The target is a helix-turn-helix transcriptional regulator from Caulobacterales, or possibly one domain of it, and the binder is a helical miniprotein of 83 residues.

Target sequence: MVEAASDDLARQRQLLSTILKQIRGLRRMRAPEVAARMGLKRRTYYSFEAGEGPLDLAKIWRFADATDSDPVAIMDALQLGDPDIALRAMDNKASSILLGSYRRFNDRVGDRLTTITPNILIEAFKRPFDSLEEHLDKRDQSTERWLEENLPKMIPPEED

Starting binder sequence: MTKKEKFLKLLYDLKSYVEENFTDKSLKAIDKIIEFLKKMYEKRGDPNFLKLIEIMERLLSYFKGGDNERVIKLVEKIIKYAQ

The two are predicted to dock like this:
């Protein structure tokens, strides 16, 4: 039991290191630039980016601010073991938006939240994601139709 | 090179860089394509170039999300219809 929990922390530190490096690379930022934006000495930043030391939520938030990424998505990626969660939310901040929506709901209903059965929650939370998937499907189909109809005419071979 | 040939070359370069998982070159190639399309819009005034830029920005989002296969398939569709 204790050995398994220690292995999970080591895995999470390694995953954090991978995520931080990938986000910085995709932003085309150098480590000294991110360190400066975070207000960290370079040595402290490199240690953080390498996954050394304990998981530090405050540094994760500061890193996300410095790189304009989603700190909630980084934490979700660590918890779920999936670095793509952090990368996919870099620009749209999907995990931060979802958490904010839940917080507003929690604040509005207060203690009544405790009376909602798990089955009701499961069904309710399914609907917004089904709607987003439908949006994506329609957009993808519309994009392909648009390309077929318009692109051949836009850049003809005889023009400068 | 004609504008069409230049556009196709940029797309093939992008496809190659994504297939090789060259992150920096892939990002630079996407930038070059968007810059090419912005210049075409400035010269021609056709709002379809703005729509194609929007599609390229979505392709960039796929690349940042690590979905190289989806990036390659979208580039291939653009090449198909640009020919």
């Amino acid at each position: 039991m204790v050995e398994a929990a220690s292995d999970d922390l080591a895995r999470q530190r390694q995953l954090l290191s991978t995520i931080l490096k990938q986000i910085r690379g995709l932003r085309r930022m150098r480590a000294p630039e991110v360190a400066a934006r975070m207000g960290l000495k370079r040595r402290t930043y490199y240690s953080f980016e390498a996954g050394e030391g304990p998981l530090d939520l405050a540094k994760i938030w500061r890193f996300a601010d410095a790189t304009d990424s989603d700190p909630v998505a980084i934490m979700d990626a660590l918890q779920l073991g999936d670095p793509d969660i952090a990368l996919r939310a870099m620009d749209n901040k999907a995990s931060s938006i979802l958490l904010g929506s839940y917080r507003r709901f929690n604040d509005r209903v207060g203690d009544r939240l405790t009376t909602i059965t798990p089955n009701i929650l499961i069904e309710a939370f399914k609907r917004p994601f089904d709607s987003l998937e439908e949006h994506l499907d329609k957009r993808d189909q519309s994009t392909e139709r648009w390309l077929e109809e318009n692109l051949p005419k836009m850049i003809p071979p005889e023009e400068d | 090179m004609t504008k069409k040939e230049k556009f196709l070359k940029l797309l093939y370069d992008l496809k190659s860089y994504v297939e090789e998982n060259f992150t920096d070159k892939s990002l630079k190639a996407i930038d070059k394509i968007i810059e090419f399309l912005k210049k075409m819009y400035e010269k021609r005034g056709d709002p379809n170039f703005l729509k194609l830029i929007e599609i390229m920005e979505r392709l960039l989002s796929y690349f940042k999300g690590g979905d190289n296969e989806r990036v390659i398939k979208l580039v291939e569709k653009i090449i198909k219809y640009a020919q």

The site has two parts. One is a patch around the target's L26, R27 and R28, with D91 nearby, which faces binder helices 2 and 3. The other runs from the target's R139 through W146, L147, L151 and M154 into a proline-rich, acidic tail, and mainly faces binder helices 3 and 4. Nothing here was tested at the bench: all structures and all effects on binding are computed. Each round mutates the best design so far and is compared with it.

Do N48D and A82L increase binding, decrease it or leave it unchanged? Predicted binding increases. On helix 3, D48 lies against the target's W146 and M154, as the asparagine did. On helix 4, the longer L82 keeps alanine's contact with the target's L151 and also reaches I155, while the binder's Y81 gains a hydrogen bond to the target's E144. Extra hydrophobic contact could help, but neither mutation is tested alone. Both are carried forward.

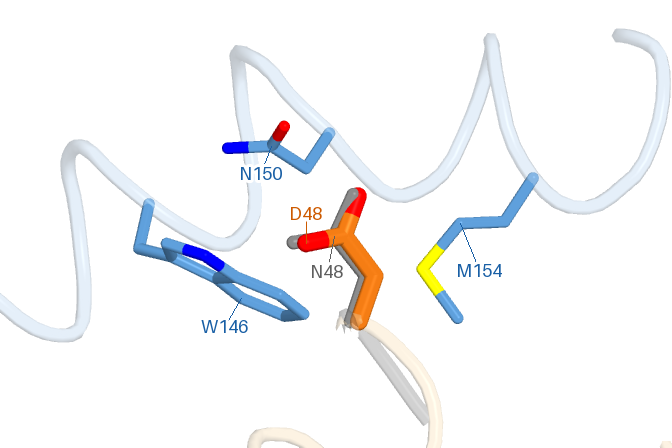
N48D beside the target's W146, N150 and M154, with the old side chain gray, the new one orange and target residues blue. Each close-up shows one of several predicted models, with close polar atoms joined by dashes; the text follows the consensus of the predictions, so the two can differ.

What do L27F, F49I and Q83M do to affinity? They lower it sharply in the model. F27 on helix 2 still meets the target's L26 and R28, I49 still meets its M154, and position 83 makes no steady contact either way. The binder's M40 gains contact with the target's I155, but K64 loses its salt bridge to the target's D91. The altered shapes may shift how the binder sits. The mutations are dropped.

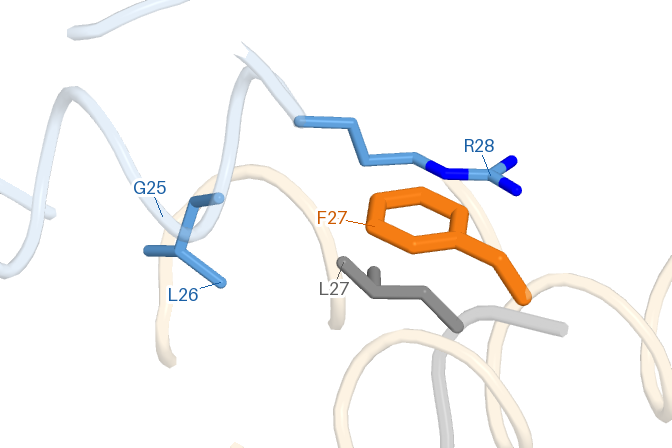
L27F with the target's G25, L26 and R28.

Is the K4R, D48E, K64I variant likely to gain or lose affinity? It is predicted to lose a great deal. R4 on helix 1 adds hydrogen bonds to the target backbone at P152 and I155, and E48 adds one to the target's W146. However, I64 on helix 3 trades the salt bridge with the target's D91 for contact with M90, and the binder's Y81 and L82 slip off the target's L151 and I155, respectively. These losses may outweigh the new hydrogen bonds, and the variant is set aside.

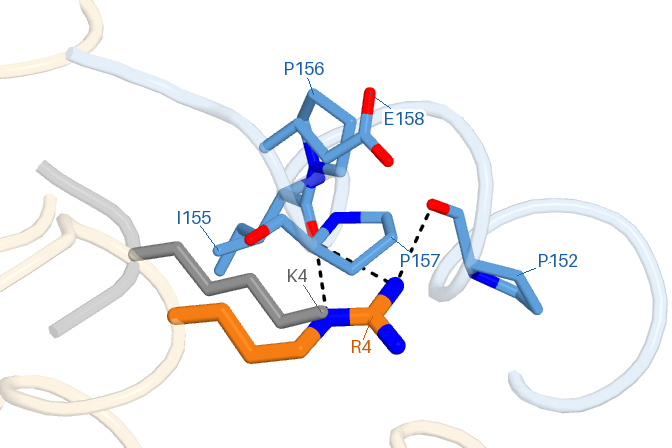
K4R with the target's P152, I155, P156, P157 and E158.

How does binding respond to L27I, D46N and R58Q? Computed binding decreases greatly. I27 keeps the target's L26 and R28 as neighbors, and loop position 46 still only grazes its M154. Q58 on helix 3 removes a positive charge from beside the target's R139, but gives up a hydrogen bond to T143. The binder's Y81 also loses its bond to the target's E144. The damage could come from these lost bonds or from isoleucine's different branching, and nothing is kept.

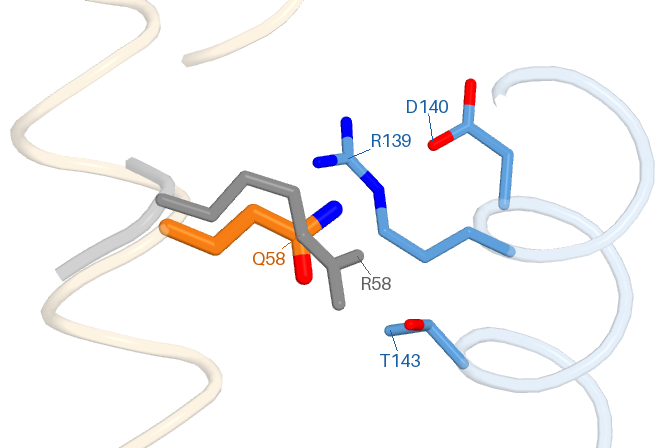
R58Q with the target's R139, D140 and T143.

What happens to affinity with Y12R and R58M? It is predicted to hold steady. Position 12 on helix 1 has no lasting target contact. M58 lies along the target's R139 and T143, replacing arginine's hydrogen bond and charge repulsion with nonpolar contact. This may be an even trade, and it suggests the bond to T143 is dispensable. The best design so far stays.

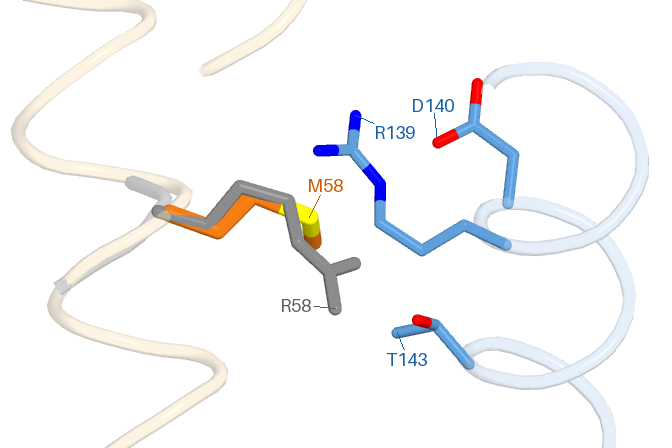
R58M with the target's R139, D140 and T143.

Should L52A, R58M and L82A bring a gain or a loss? Probably neither, according to the model. A52 on helix 3 loses the target's W146 but keeps M154, and A82 loses its I155 but keeps L151. M58 again rests on the target's R139 and T143, and the binder's Y81 picks up the target's P152. Both leucines appear replaceable in this combination, but the variant is not adopted.

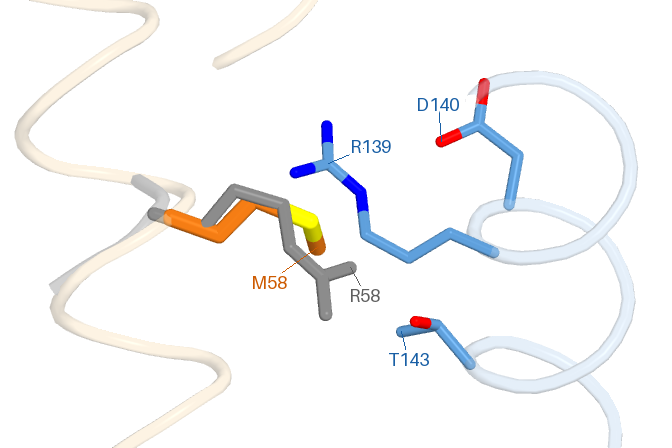
R58M near the target's R139, D140 and T143.

Which way do L27E and L82V move binding? Predicted binding falls steeply. The model cannot place this binder reliably, so there are no new contacts to inspect. Since position 82 has accepted both alanine and leucine, suspicion falls on E27, which puts a charge where leucine lay against the target's L26 and R28. Pairing with that arginine might seem attractive, but the spot may need a nonpolar surface. Both mutations are discarded.

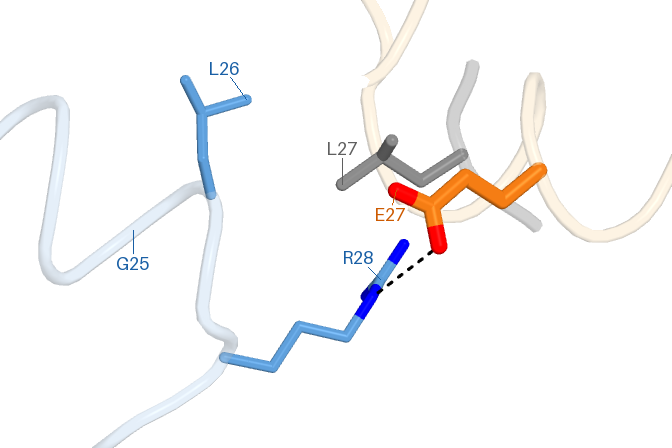
L27E with the target's G25, L26 and R28.

What do R58M and I78M do to affinity? They raise the predicted affinity. M58 makes its familiar contacts with the target's R139 and T143, while M78 on helix 4 touches the target's L147 and L151, just as isoleucine did. Flexible methionine may fit these leucines more comfortably. The earlier level results with R58M point toward I78M or the combination, though neither is isolated. Both join the best design so far.

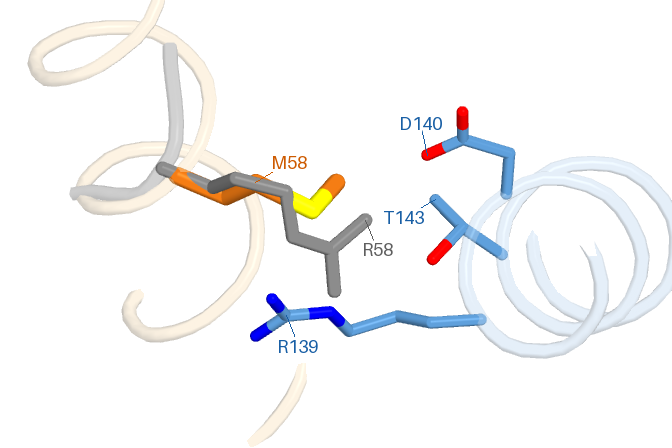
R58M alongside the target's R139, D140 and T143.

Are E35D, R44K and L52A likely to strengthen or weaken binding? Likely neither; modelled affinity holds. On helix 2, position 35 stays out of contact, while K44 forms a salt bridge with the target's E159. A52 now keeps the target's W146 and loses M154, and the binder's Y81 loses the target's L151 and its hydrogen bond to E144. Gains and losses may cancel, and the mutations are left out.

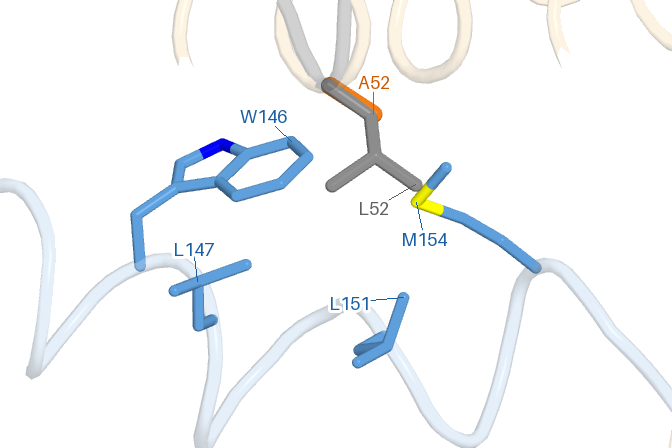
L52A with the target's W146, L147, L151 and M154.

Is binding increased, decreased or unchanged by D48A, K51T and M56L? It is essentially unchanged in the prediction. All three lie on helix 3. A48 still touches the target's W146 and M154, T51 still touches W146, and position 56 makes no steady contact. This edge of the interface seems to need neither the aspartate's charge nor the lysine's. The best design so far stands.

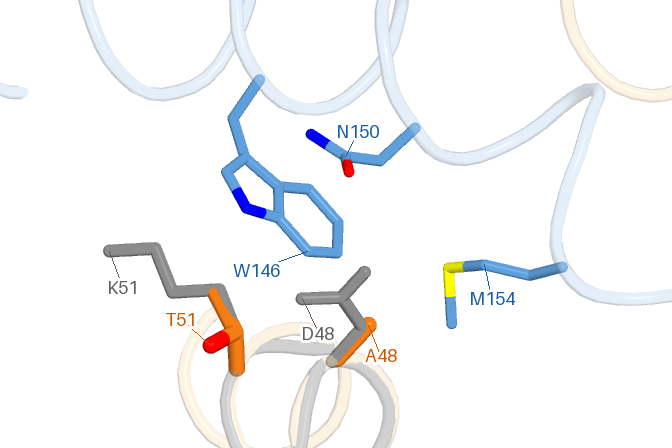
D48A and K51T with the target's W146, N150 and M154.

How does affinity fare with D24E and K51R? Computed affinity barely moves. E24 on helix 2 loses a faint contact with the target's R28, and R51 lies on its W146 as lysine did. The binder's R44 pairs with the target's E159, while Y81 loses its hydrogen bond to E144. Again a salt bridge to the tail brings no net gain, perhaps because it is exposed to water. Neither mutation is kept.

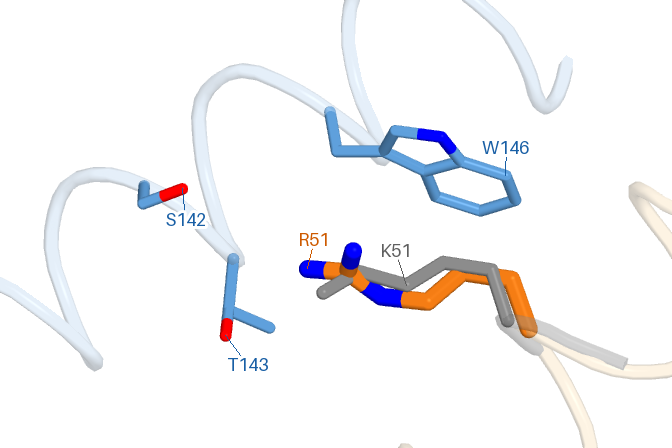
K51R with the target's S142, T143 and W146.

Would K4M, R44Y and D48M gain or lose affinity? The prediction is neither. M4 reaches the target's M154 and P156, Y44 meets its P157, and M48 adds N150 to its contacts with W146 and M154. The binder's L52 shifts from the target's M154 to L151. More nonpolar contact around the tail seems to buy little, so the variant is passed over.

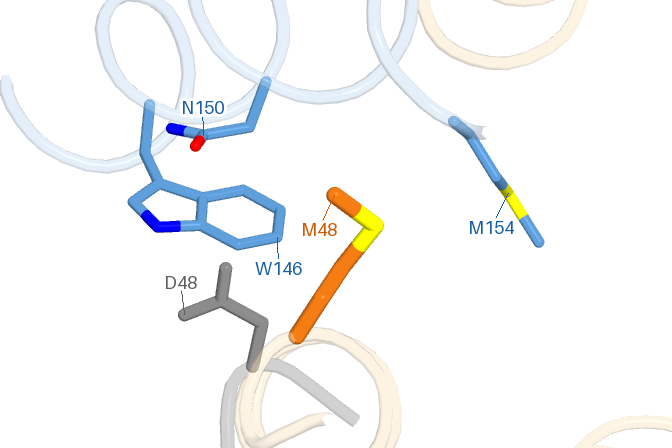
D48M with the target's W146, N150 and M154.

What is the effect of L27I, R70K and L74A on binding? A large decrease is predicted. I27 now only brushes the target's L26 and R28, and the salt bridge to R28 passes from the binder's D31 to its D24. On helix 4, K70 preserves the salt bridge to the target's D140, A74 loses a light touch on L147, and Y81 leaves L151. Every variant replacing the binder's L27 has fared badly, suggesting that leucine's shape matters, although other mutations always came along. These are dropped too.

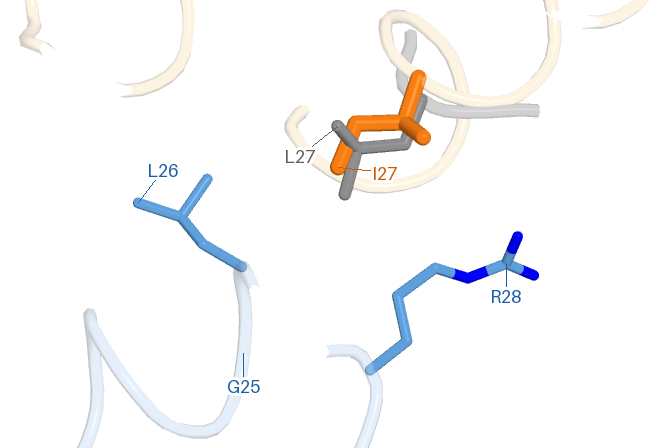
L27I with the target's G25, L26 and R28.

What do T2N, K28D and L82A do to affinity? The model says they raise it. N2, near the binder's N-terminus, hydrogen bonds to the target backbone at P157, which threonine only skimmed. On helix 2, D28 replaces a positive charge near the target's R28 with a salt bridge, and the binder's D24 pairs with that arginine too. A82 keeps the target's L151, while Y81 loses its bond to E144. Better charge matching is a plausible cause, though the credit cannot be divided. All three are carried forward, restoring the original alanine at 82.

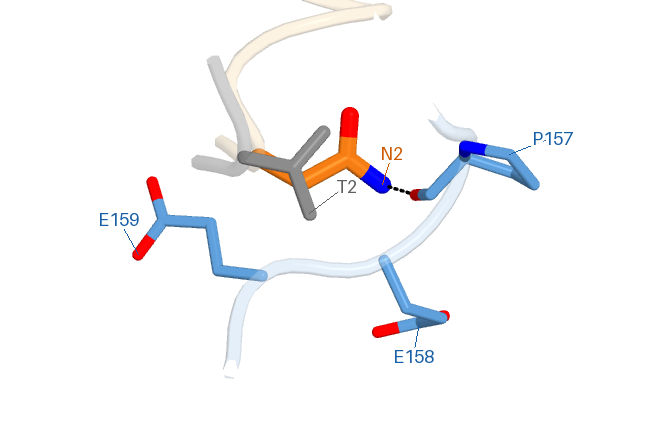
T2N with the target's P157, E158 and E159.

Is the F36M, L52I variant likely to gain or lose affinity? It is expected to lose affinity. M36 on helix 2 gives up a slight contact with the target's I155, which the binder's M40 now meets. I52 keeps the target's W146 and M154, but Y81 loses its P152. Alanine was tolerated at 52, so lost bulk there is an unlikely cause. Isoleucine's branching or the missing phenylalanine may disturb helix packing, and the variant is not kept.

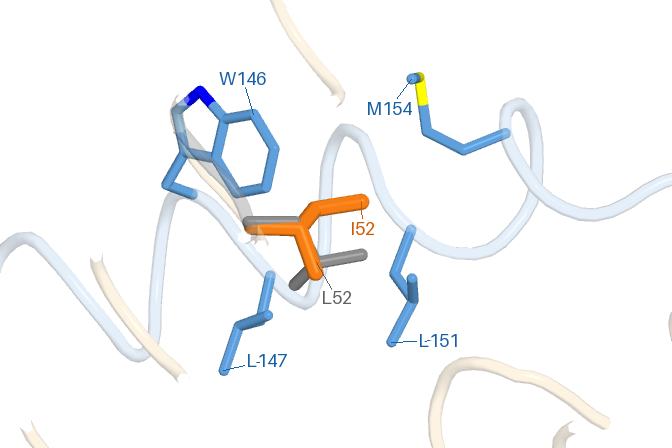
L52I with the target's W146, L147, L151 and M154.

Do R44K and D46N increase or decrease binding? Predicted binding is about the same. K44 loses arginine's glancing contacts with the target's M154 and P156, loop position 46 stays clear, and the binder's F49 gains the target's I155. The design does not change. With D46N harmless here, the earlier loss with it more likely came from L27I or R58Q.

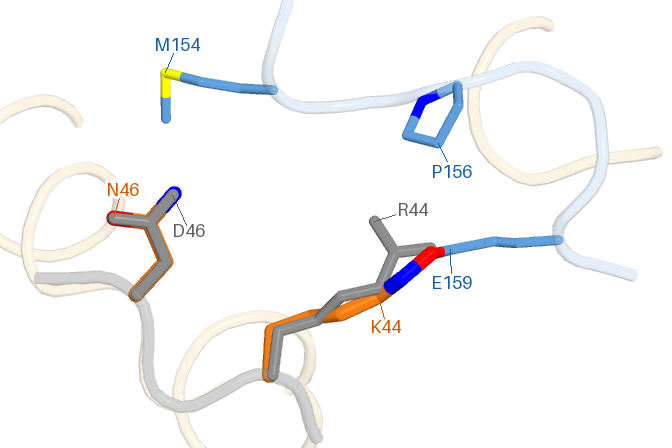
R44K and D46N with the target's M154, P156 and E159.

What becomes of affinity with Y62R, K64T and Y81K? It drops sharply in the model. On helix 3, R62 swaps tyrosine's hydrogen bonds to the target's R139 and D140 for a salt bridge with D140, and T64 leaves the target's L26 and D91 for M90. K81 pairs with the target's E148 but loses L147, and the binder's M58 loses the target's T143. New salt bridges apparently cannot make up for the aromatic rings and K64, whose separate contributions remain unknown. The mutations are discarded.

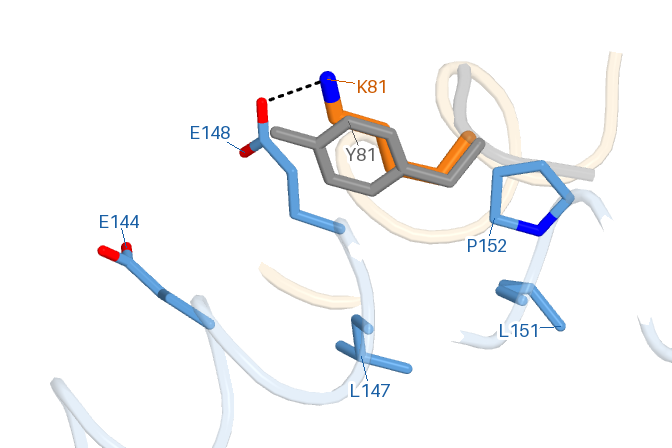
Y81K with the target's E144, L147, E148, L151 and P152.

Are D24E and V75A likely to help or hurt? Likely neither; predicted affinity holds. The longer E24 loses the salt bridge to the target's R28, position 75 on helix 4 stays out of contact, and the binder's F63 regains the target's L26. The binder's other aspartates may be enough for that arginine. Neither mutation is adopted.

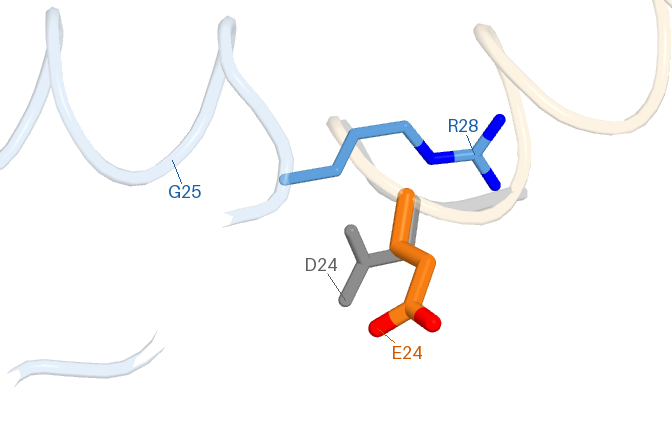
D24E with the target's G25 and R28.

The best design overall carries T2N, K28D, N48D, R58M and I78M. It is predicted to bind far better than the start, with a confidently modelled interface.

Final binder sequence: MNKKEKFLKLLYDLKSYVEENFTDKSLDAIDKIIEFLKKMYEKRGDPDFLKLIEIMEMLLSYFKGGDNERVIKLVEKMIKYAQ

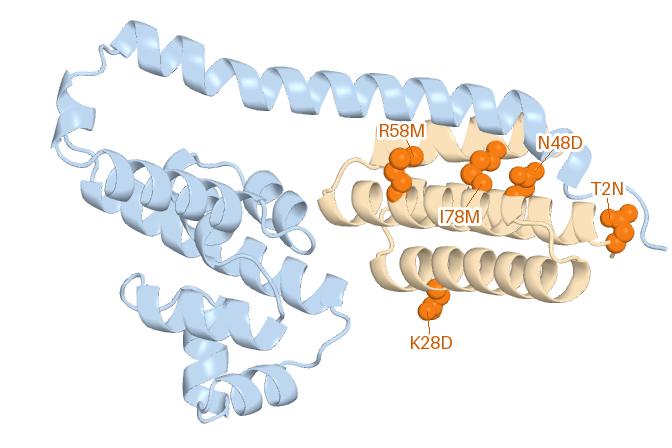
The whole final complex, with the target pale blue, the binder pale orange and side chains that differ from the start as orange spheres.

For this target, the predictions favor nonpolar cover for its T143, W146, L147, L151 and M154, supplied by the binder's F7, F49, L52, I55, M58, M78 and Y81. At the target's R28, they favor leucine at binder position 27 flanked by aspartates at 24, 28 and 31, of which D24 seems dispensable. The favored design also keeps K64 paired with the target's D91, Y62 and R70 at its D140, and K77 at its E144, and adds N2 against the tail's backbone. Binder positions 44, 48, 51 and 82 accept varied side chains, and extra contacts with the tail do not reliably pay.

Since the mutations came in groups, the warnings are inferences. The predictions argue against replacing the binder's L27 or K64, trading its Y62 and Y81 for charged residues, or combining F36M with L52I.